# Nanobody variants against an Actinomycetota response regulator

The target is a DNA-binding response regulator from Actinomycetota.

Target sequence: MDDPSSAPSRQAPREATAPSRETPREVTVVLADDHLVVRAGMRLLLAQDPAFRIVAESATVPDTLEAVRRTRPRVLVLDLTMAGTSSLPVIPALLAASPDTRILVLTMQEDPAFAREALRTGAAGYLLKEAAAEELRAAAHQVADGATYVQPVLGARLAVETPGSADQESLTTREAEVLSLLALGHTNQEIARQLYVSVRTVESHRARIRDKLGKDSRAELIAAARERGLVA

Starting nanobody, numbered sequentially along the chain: EVQLLESGGGEVQPGGSLRLSCAASGFTFSSSYMHWYRQAPGKQREWVSTILDDGSAYYAESVKGRFTISRDNAKNTLYLQMSSLRAEDTAVYYCARSEASPQFKLVWGQGTLVTVKP

Predicted complex (target, then binder):
Amino acid sequence: MDDPSSAPSRQAPREATAPSRETPREVTVVLADDHLVVRAGMRLLLAQDPAFRIVAESATVPDTLEAVRRTRPRVLVLDLTMAGTSSLPVIPALLAASPDTRILVLTMQEDPAFAREALRTGAAGYLLKEAAAEELRAAAHQVADGATYVQPVLGARLAVETPGSADQESLTTREAEVLSLLALGHTNQEIARQLYVSVRTVESHRARIRDKLGKDSRAELIAAARERGLVA
Amino acid sequence: EVQLLESGGGEVQPGGSLRLSCAASGFTFSSSYMHWYRQAPGKQREWVSTILDDGSAYYAESVKGRFTISRDNAKNTLYLQMSSLRAEDTAVYYCARSEASPQFKLVWGQGTLVTVKP
Repeated sequence: MDDPSSAPSRQAPREATAPSRETPREVTVVLADDHLVVRAGMRLLLAQDPAFRIVAESATVPDTLEAVRRTRPRVLVLDLTMAGTSSLPVIPALLAASPDTRILVLTMQEDPAFAREALRTGAAGYLLKEAAAEELRAAAHQVADGATYVQPVLGARLAVETPGSADQESLTTREAEVLSLLALGHTNQEIARQLYVSVRTVESHRARIRDKLGKDSRAELIAAARERGLVA
Repeated sequence: EVQLLESGGGEVQPGGSLRLSCAASGFTFSSSYMHWYRQAPGKQREWVSTILDDGSAYYAESVKGRFTISRDNAKNTLYLQMSSLRAEDTAVYYCARSEASPQFKLVWGQGTLVTVKP
């Protein structure tokens, strides 16, 4: 970092120093939530800290994408459900529209699987609405500074439930392929032929699927495949 | 019952083009957000493109300018026109639908393999 005397300041006559709101202290924010009362509450919470400046609000996914593209905020506070539609799958599109924006998810959903998925797709933080009164400002500052924010209790659950370092906890690509073919009724020999592997290899994958899912019956495997979107 | 069925994959030379299709049924296609993802061997599944119900389209940086997502609501079909294909585009391509549900999960098709010869 250059020292202040060499900075591209815009002090008058030297420029009134480039908009210092771009310094580490100012955090521009878009609030995206379809509940007017929730947005009003977030405004009040953020107003307690003059570092925050709310540059837009939105209540739908399309409006959020447009606001983020237009304003390029430091932080997007994003509800996972707006107008009956999940915003989780559009996190990649939001980041494509403004790659430097940090997304802080604010939601009612406590299941750590959703937090894990949001973080995996690029969100910088995950905060429960019930904790916002205490934690929103700190969370927004942390994500704006490049850190990841997760509430301590949820973070502990994510650490324990991390897929094992575990290539042992989630299905590999090949295991998912085997599971889908099992659910369609194929035999081990047919699966081996279709995937260009030995029958022994198919058996090994089936054993790993059983160990990972705790399921062995055909009905259970069909249900698991459907849950994972591997078959209709 | 929601069904997504991809087709149009195959082998292609570098610089070539393919058009993928995804036939959809079992939900109101015209009001859904639709996505393409891909998974290369040994890698995690990655987002490629999203199209909203109003036709607005968004792309991963790695494919921007080369791929075009589109939808035909009369035929309940999602498309991905791929051009200027590269070896790194080799992957299984998945069609996905955003479920309007507290589960926040994508509903996936079975995938179609695209192989760009080295």

All structures and binding changes here are a model's predictions for each variant, not measurements.

## 1. Arginine at 105, alanine at 106

The starting design, our first incumbent, receives arginine in place of Lys105 and alanine in place of Leu106, both in CDR3. Lys105 has no consistent target partner, while Leu106 rests against the target's Pro89.

Predicted binding is sharply reduced, and the model cannot place the binder reliably. Alanine may be too short to cover the proline ring, although the two mutations are not tested separately.

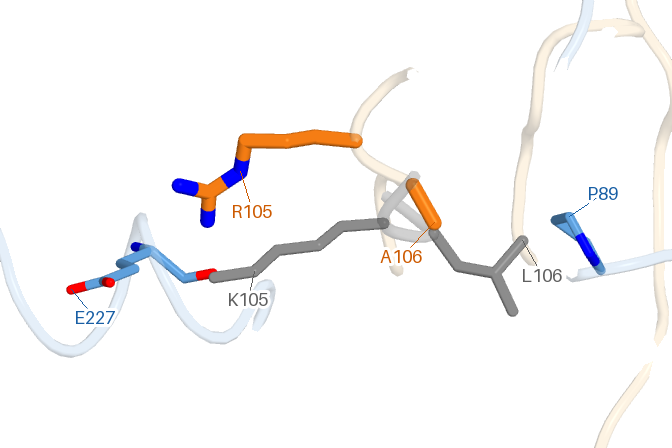
Alanine in place of Leu106 and arginine in place of Lys105, overlaid on the incumbent's pose, with old side chains gray, new ones orange, and target Pro89 and Glu227 blue. In every panel, a dashed line is a polar contact in that particular model; the description keeps to bonds found in a majority of the models.

## 2. Glutamine at 33, isoleucine at 58

This variant has glutamine in place of Tyr33 in CDR1 and isoleucine in place of Tyr58 in CDR2. Tyr33 contacts target Val61, Pro62 and Thr85, and Tyr58 lies against target Leu65 and Ala93.

The pair is computed to be strongly unfavorable, with no trustworthy complex. Removing two broad rings from a mostly nonpolar surface probably leaves it poorly covered, but the blame cannot be divided here.

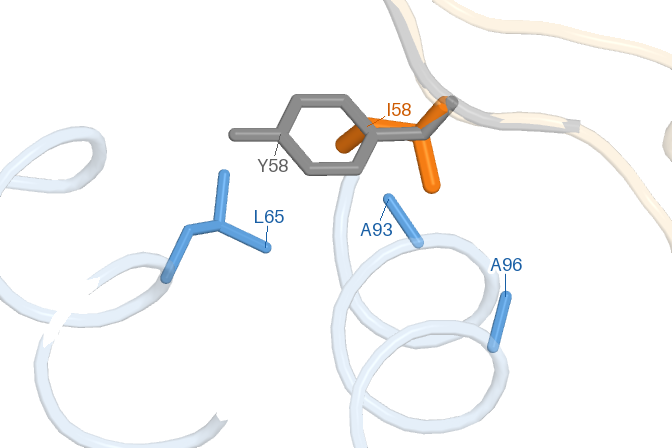
Isoleucine in place of Tyr58, overlaid on the incumbent's pose near target Leu65, Ala93 and Ala96.

## 3. Glycine at 101, arginine at 105

CDR3 takes glycine in place of Ser101 and arginine in place of Lys105. Neither original residue keeps a steady contact with the target.

Predicted binding is improved, and this variant becomes the incumbent with both mutations. The binder shifts, and Gly101 forms main-chain hydrogen bonds with the backbone of target loop residues Gly84 and Ser86. Binder Tyr33 also gains target Val90, and binder Phe104 gains target Ala113. Glycine's small size and flexibility plausibly let the backbones meet. Arg105 finds no regular partner, though an indirect contribution remains possible.

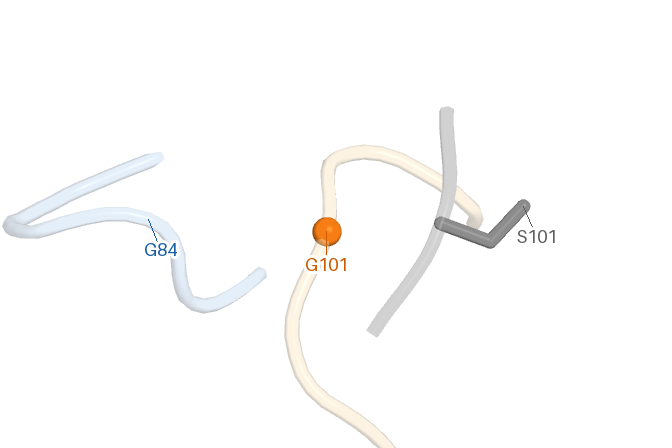
Glycine in place of Ser101 beside target Gly84, with the old binder overlaid on the new pose.

## 4. Histidine at 58, serine at 104

The mutations are histidine in place of Tyr58 and serine in place of CDR3's Phe104. Tyr58 covers target Leu65 and Ala93 and hydrogen-bonds to Arg69, while Phe104 sits among target Leu88, Ala113, Phe114 and Glu117.

Predicted binding drops steeply, and no dependable pose emerges. Serine cannot fill the space of a phenyl ring, and histidine is shorter and more polar than tyrosine, so either could be responsible.

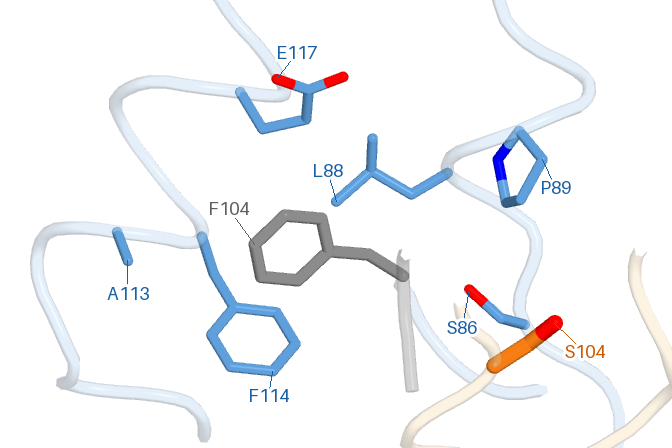
Serine in place of Phe104, overlaid on the incumbent's pose with target Ser86, Leu88, Pro89, Ala113, Phe114 and Glu117.

## 5. Phenylalanine at 50

Here CDR2 carries phenylalanine in place of Thr50, which only grazes the target's Ala93.

The mutation is computed to be unfavorable. The new ring does pack against target Val90 and Ala93, but the binder moves and its Tyr33 loses Val90. The added bulk seems to compete with an existing contact, so more packing at one position need not improve the whole interface.

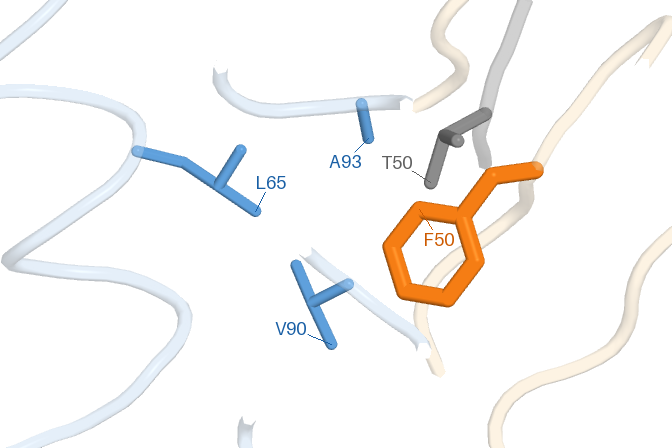
Phenylalanine in place of Thr50, with target Leu65, Val90 and Ala93.

## 6. Leucine at 35

Leucine goes in place of His35, a CDR1 residue that leans on target Pro89.

Predicted binding is greatly reduced, and the binding geometry becomes uncertain. Proline rings often pack well against flat aromatic faces, which leucine lacks. Histidine's polar nitrogens might also support the nanobody's own structure.

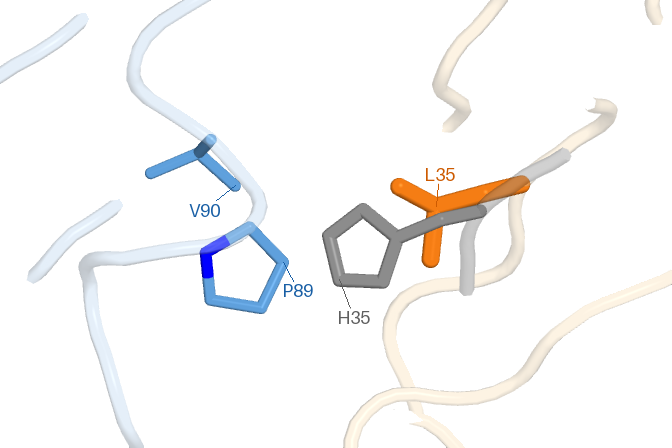
Leucine in place of His35, with target Pro89 and Val90.

## 7. Threonine at 53

This variant puts threonine in place of Asp53, a CDR2 residue with no persistent target contact.

The change is computed to be highly unfavorable and yields no convincing pose. The contacts do not explain this. Aspartate often stabilizes turns, so an effect on the shape of CDR2 is one possibility.

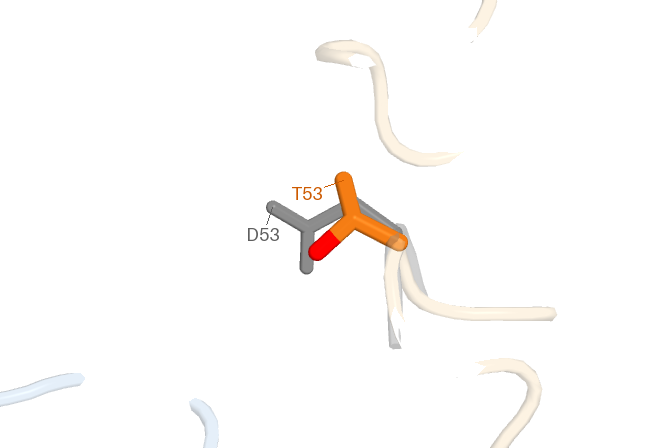
Threonine in place of Asp53, overlaid on the incumbent's pose, with no target residue close enough to draw.

## 8. Threonine at 33

CDR1 receives threonine in place of Tyr33, whose ring spans target Val61, Thr85 and Val90 in the incumbent.

A large reduction in predicted binding follows, and the model settles on no clear arrangement. Threonine keeps a hydroxyl but lacks tyrosine's reach and flat surface. A need for the ring would also fit variant 2, which has glutamine here.

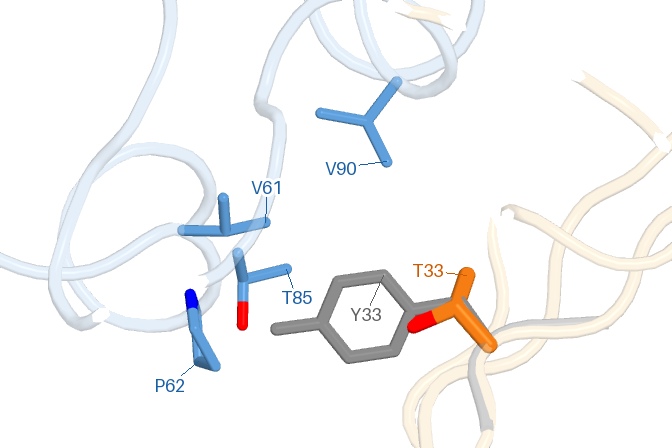
Threonine in place of Tyr33, overlaid on the incumbent's pose near target Val61, Pro62, Thr85 and Val90.

## 9. Tyrosine at 101

The mutation is tyrosine in place of Gly101, the CDR3 residue whose backbone bonds to target Gly84 and Ser86.

Predicted binding is severely reduced, leaving no reliable complex to inspect. Where two main chains approach so closely, there is probably little room for a large ring.

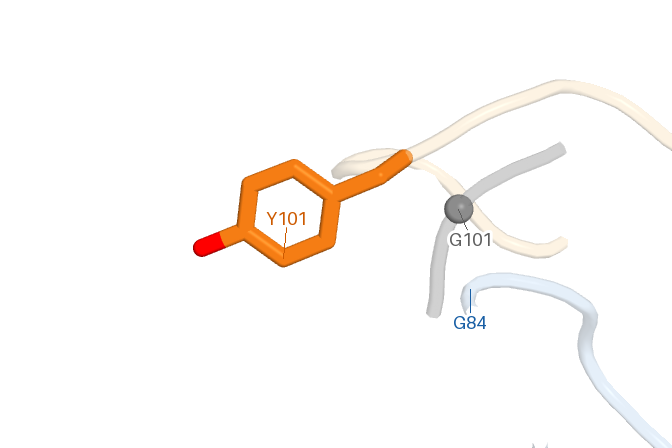
Tyrosine in place of Gly101, overlaid on the incumbent's pose beside target Gly84.

## 10. Isoleucine at 35

Isoleucine is tried in place of His35, the CDR1 contact with target Pro89.

This is computed to be very unfavorable, and the binder's placement is unresolved. With leucine and isoleucine both faring badly, hydrophobicity alone appears to be no substitute for histidine's shape or polarity.

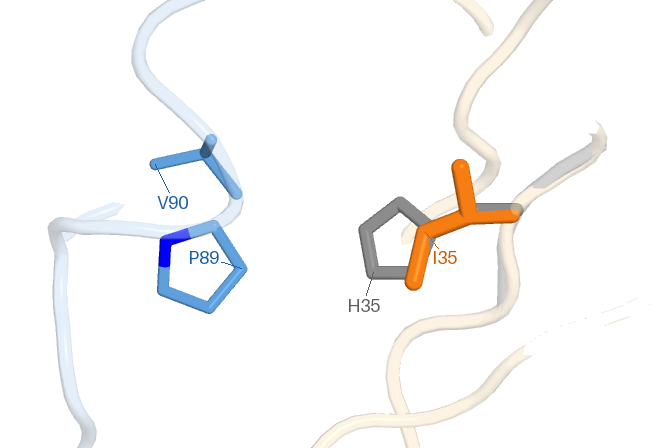
Isoleucine in place of His35, overlaid on the incumbent's pose near target Pro89 and Val90.

## 11. Phenylalanine at 52, asparagine at 101

This variant combines phenylalanine in place of Leu52 with asparagine in place of Gly101. Leu52, in CDR2, nestles against Pro62 and Leu65 on a target helix, while Gly101 bonds to the target loop.

Predicted binding falls far below the incumbent's, without a credible pose. Phenylalanine might crowd the helix. Asparagine can adopt some of glycine's backbone conformations but still adds a side chain. Neither effect is isolated.

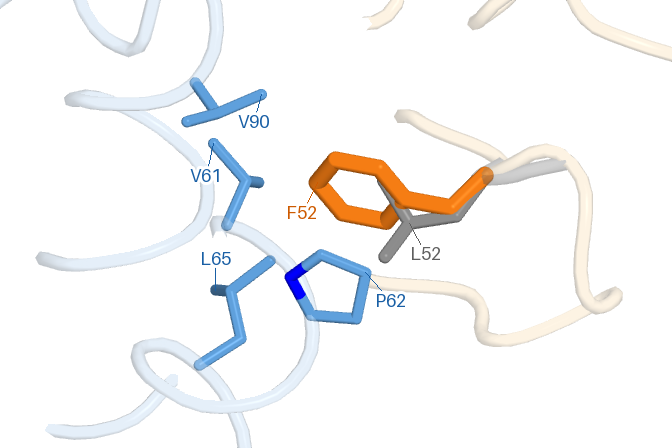
Phenylalanine in place of Leu52, overlaid on the incumbent's pose with target Val61, Pro62, Leu65 and Val90.

## 12. Leucine at 101 and 103

CDR3 gets leucine in place of both Gly101 and Gln103. The glycine pairs with the backbone of target Gly84 and Ser86, and the glutamine just brushes Ser86.

Together they are computed to be strongly unfavorable, and the model gives no firm contacts. Disrupted backbone pairing is a reasonable guess, though this variant alone cannot separate the two leucines.

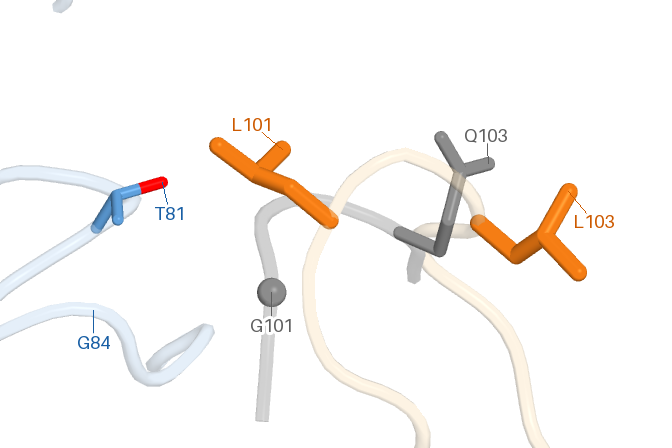
Leucines in place of Gly101 and Gln103, overlaid on the incumbent's pose near target Thr81 and Gly84.

## 13. Leucine at 101

Now leucine stands in place of Gly101, the partner of target Gly84 and Ser86, with binder Gln103 retained.

Predicted binding is again greatly reduced, with no well-defined pose. This mutation is therefore enough to produce a loss like that of variant 12, leaving the effect of Leu103 unknown. Every variant at position 101 is consistent with a site that prefers no side chain.

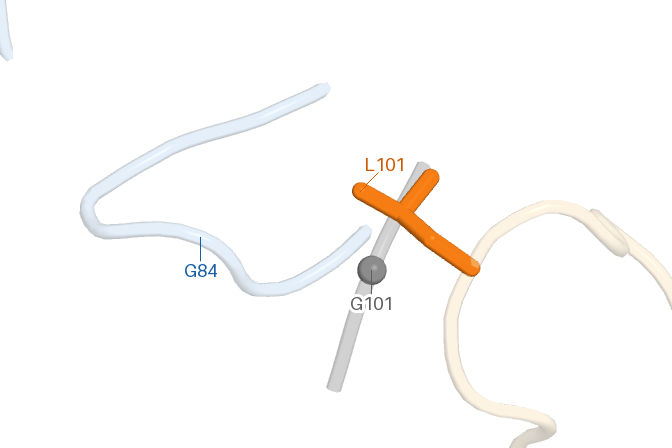
Leucine in place of Gly101, overlaid on the incumbent's pose beside target Gly84.

## 14. Valine at 52

CDR2 takes valine in place of Leu52, which contacts target Pro62 and Leu65.

The computed effect is heavily unfavorable, and the complex cannot be modelled with confidence. Valine is also nonpolar, but it is shorter and branches nearer the backbone, so it may fail to reach the helix. Together with variant 11, this tentatively suggests a site fitted to leucine's shape.

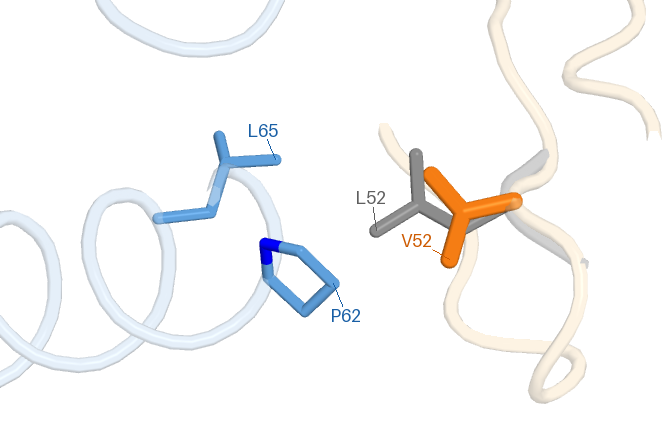
Valine in place of Leu52, overlaid on the incumbent's pose near target Pro62 and Leu65.

## 15. Proline at 100, arginine at 103

This CDR3 variant has proline in place of Ala100 and arginine in place of Gln103. The original residues lightly touch target Gly84 and Ser86, respectively.

Predicted binding is reduced by a wide margin. Pro100 still only skims target Gly84, and Arg103 makes glancing contact with target Ser86 and Phe114. Meanwhile the pose shifts, and binder Gly101 loses its backbone hydrogen bond to Ser86. Either mutation could be pulling CDR3 out of alignment without adding a compensating interaction.

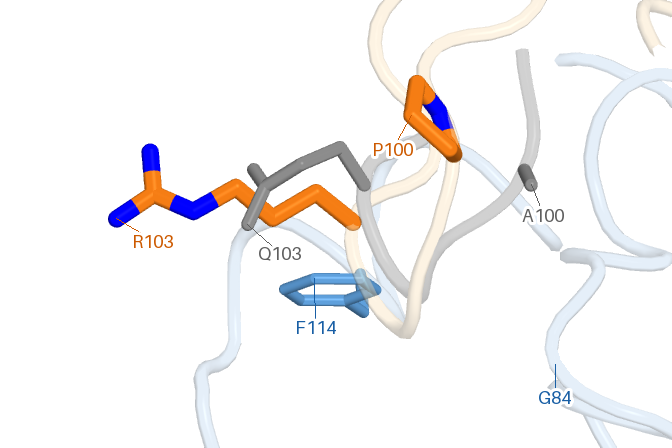
Proline in place of Ala100 and arginine in place of Gln103, with target Gly84 and Phe114.

## 16. Proline at 99

Proline goes in place of Glu99, a CDR3 residue with no regular target partner.

The mutation is computed to be strongly favorable, making this variant the incumbent. Pro99 itself only grazes target Ser86 and Pro89, but the binder repositions and its Gln103 gains a backbone hydrogen bond to Ser86. Proline restricts backbone rotation and may hold CDR3 in a shape that suits the target loop. Removing a negative charge near a nonpolar surface could also help.

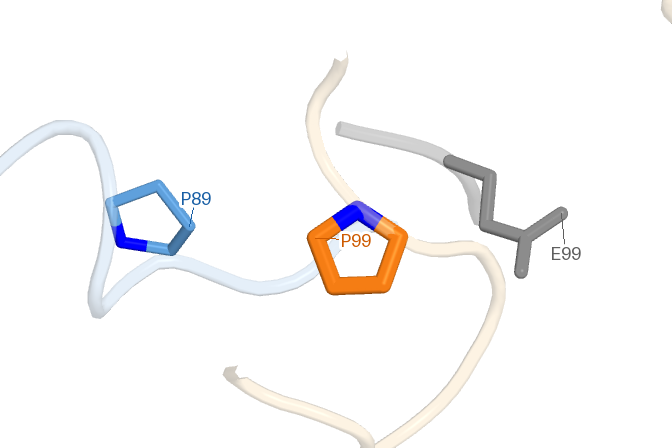
Proline in place of Glu99 near target Pro89, with the old binder overlaid on the new pose.

## The resulting design

Variant 16 is the best overall, with a confidently modelled interface and much better predicted binding than the start. It carries proline in place of Glu99, glycine in place of Ser101 and arginine in place of Lys105.

Final sequence: EVQLLESGGGEVQPGGSLRLSCAASGFTFSSSYMHWYRQAPGKQREWVSTILDDGSAYYAESVKGRFTISRDNAKNTLYLQMSSLRAEDTAVYYCARSPAGPQFRLVWGQGTLVTVKP

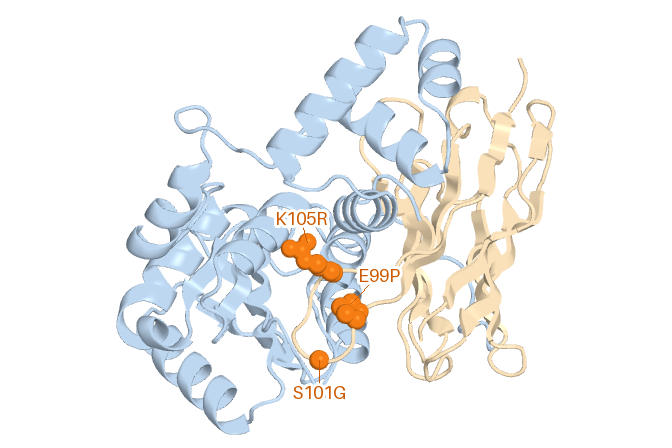
The whole final complex, with the target pale blue, the binder pale orange and side chains that differ from the start as orange spheres.

## What this target wants from a binder

The predictions favor rings and well-fitted nonpolar side chains over the target's helices. Binder Tyr33 covers target Val61 and Thr85, His35 meets target Pro89, and Leu52 fits target Pro62 and Leu65. Single mutations support keeping all three.

Binder Tyr58 lies on target Leu65, Arg69 and Ala93, Phe104 on target Leu88, Ala113, Phe114 and Glu117, and Leu106 on target Pro89. These also look worth keeping, though the evidence comes from paired mutations. Framework Trp47 covers target Pro92, Ala93 and Ala96 but is never varied.

At the target's loop, the predictions favor backbone contact, with glycine at binder position 101 and proline at 99. In the final model, binder Gly101 hydrogen-bonds to target Gly84, and binder Gln103 to target Ser86.

On the binder, they disfavor side chains at 101, phenylalanine at 50, branched aliphatic residues at 35, shorter residues at 33 or 52, and Pro100 combined with Arg103. They also favor keeping Asp53 over threonine, even though it makes no steady contact with the target.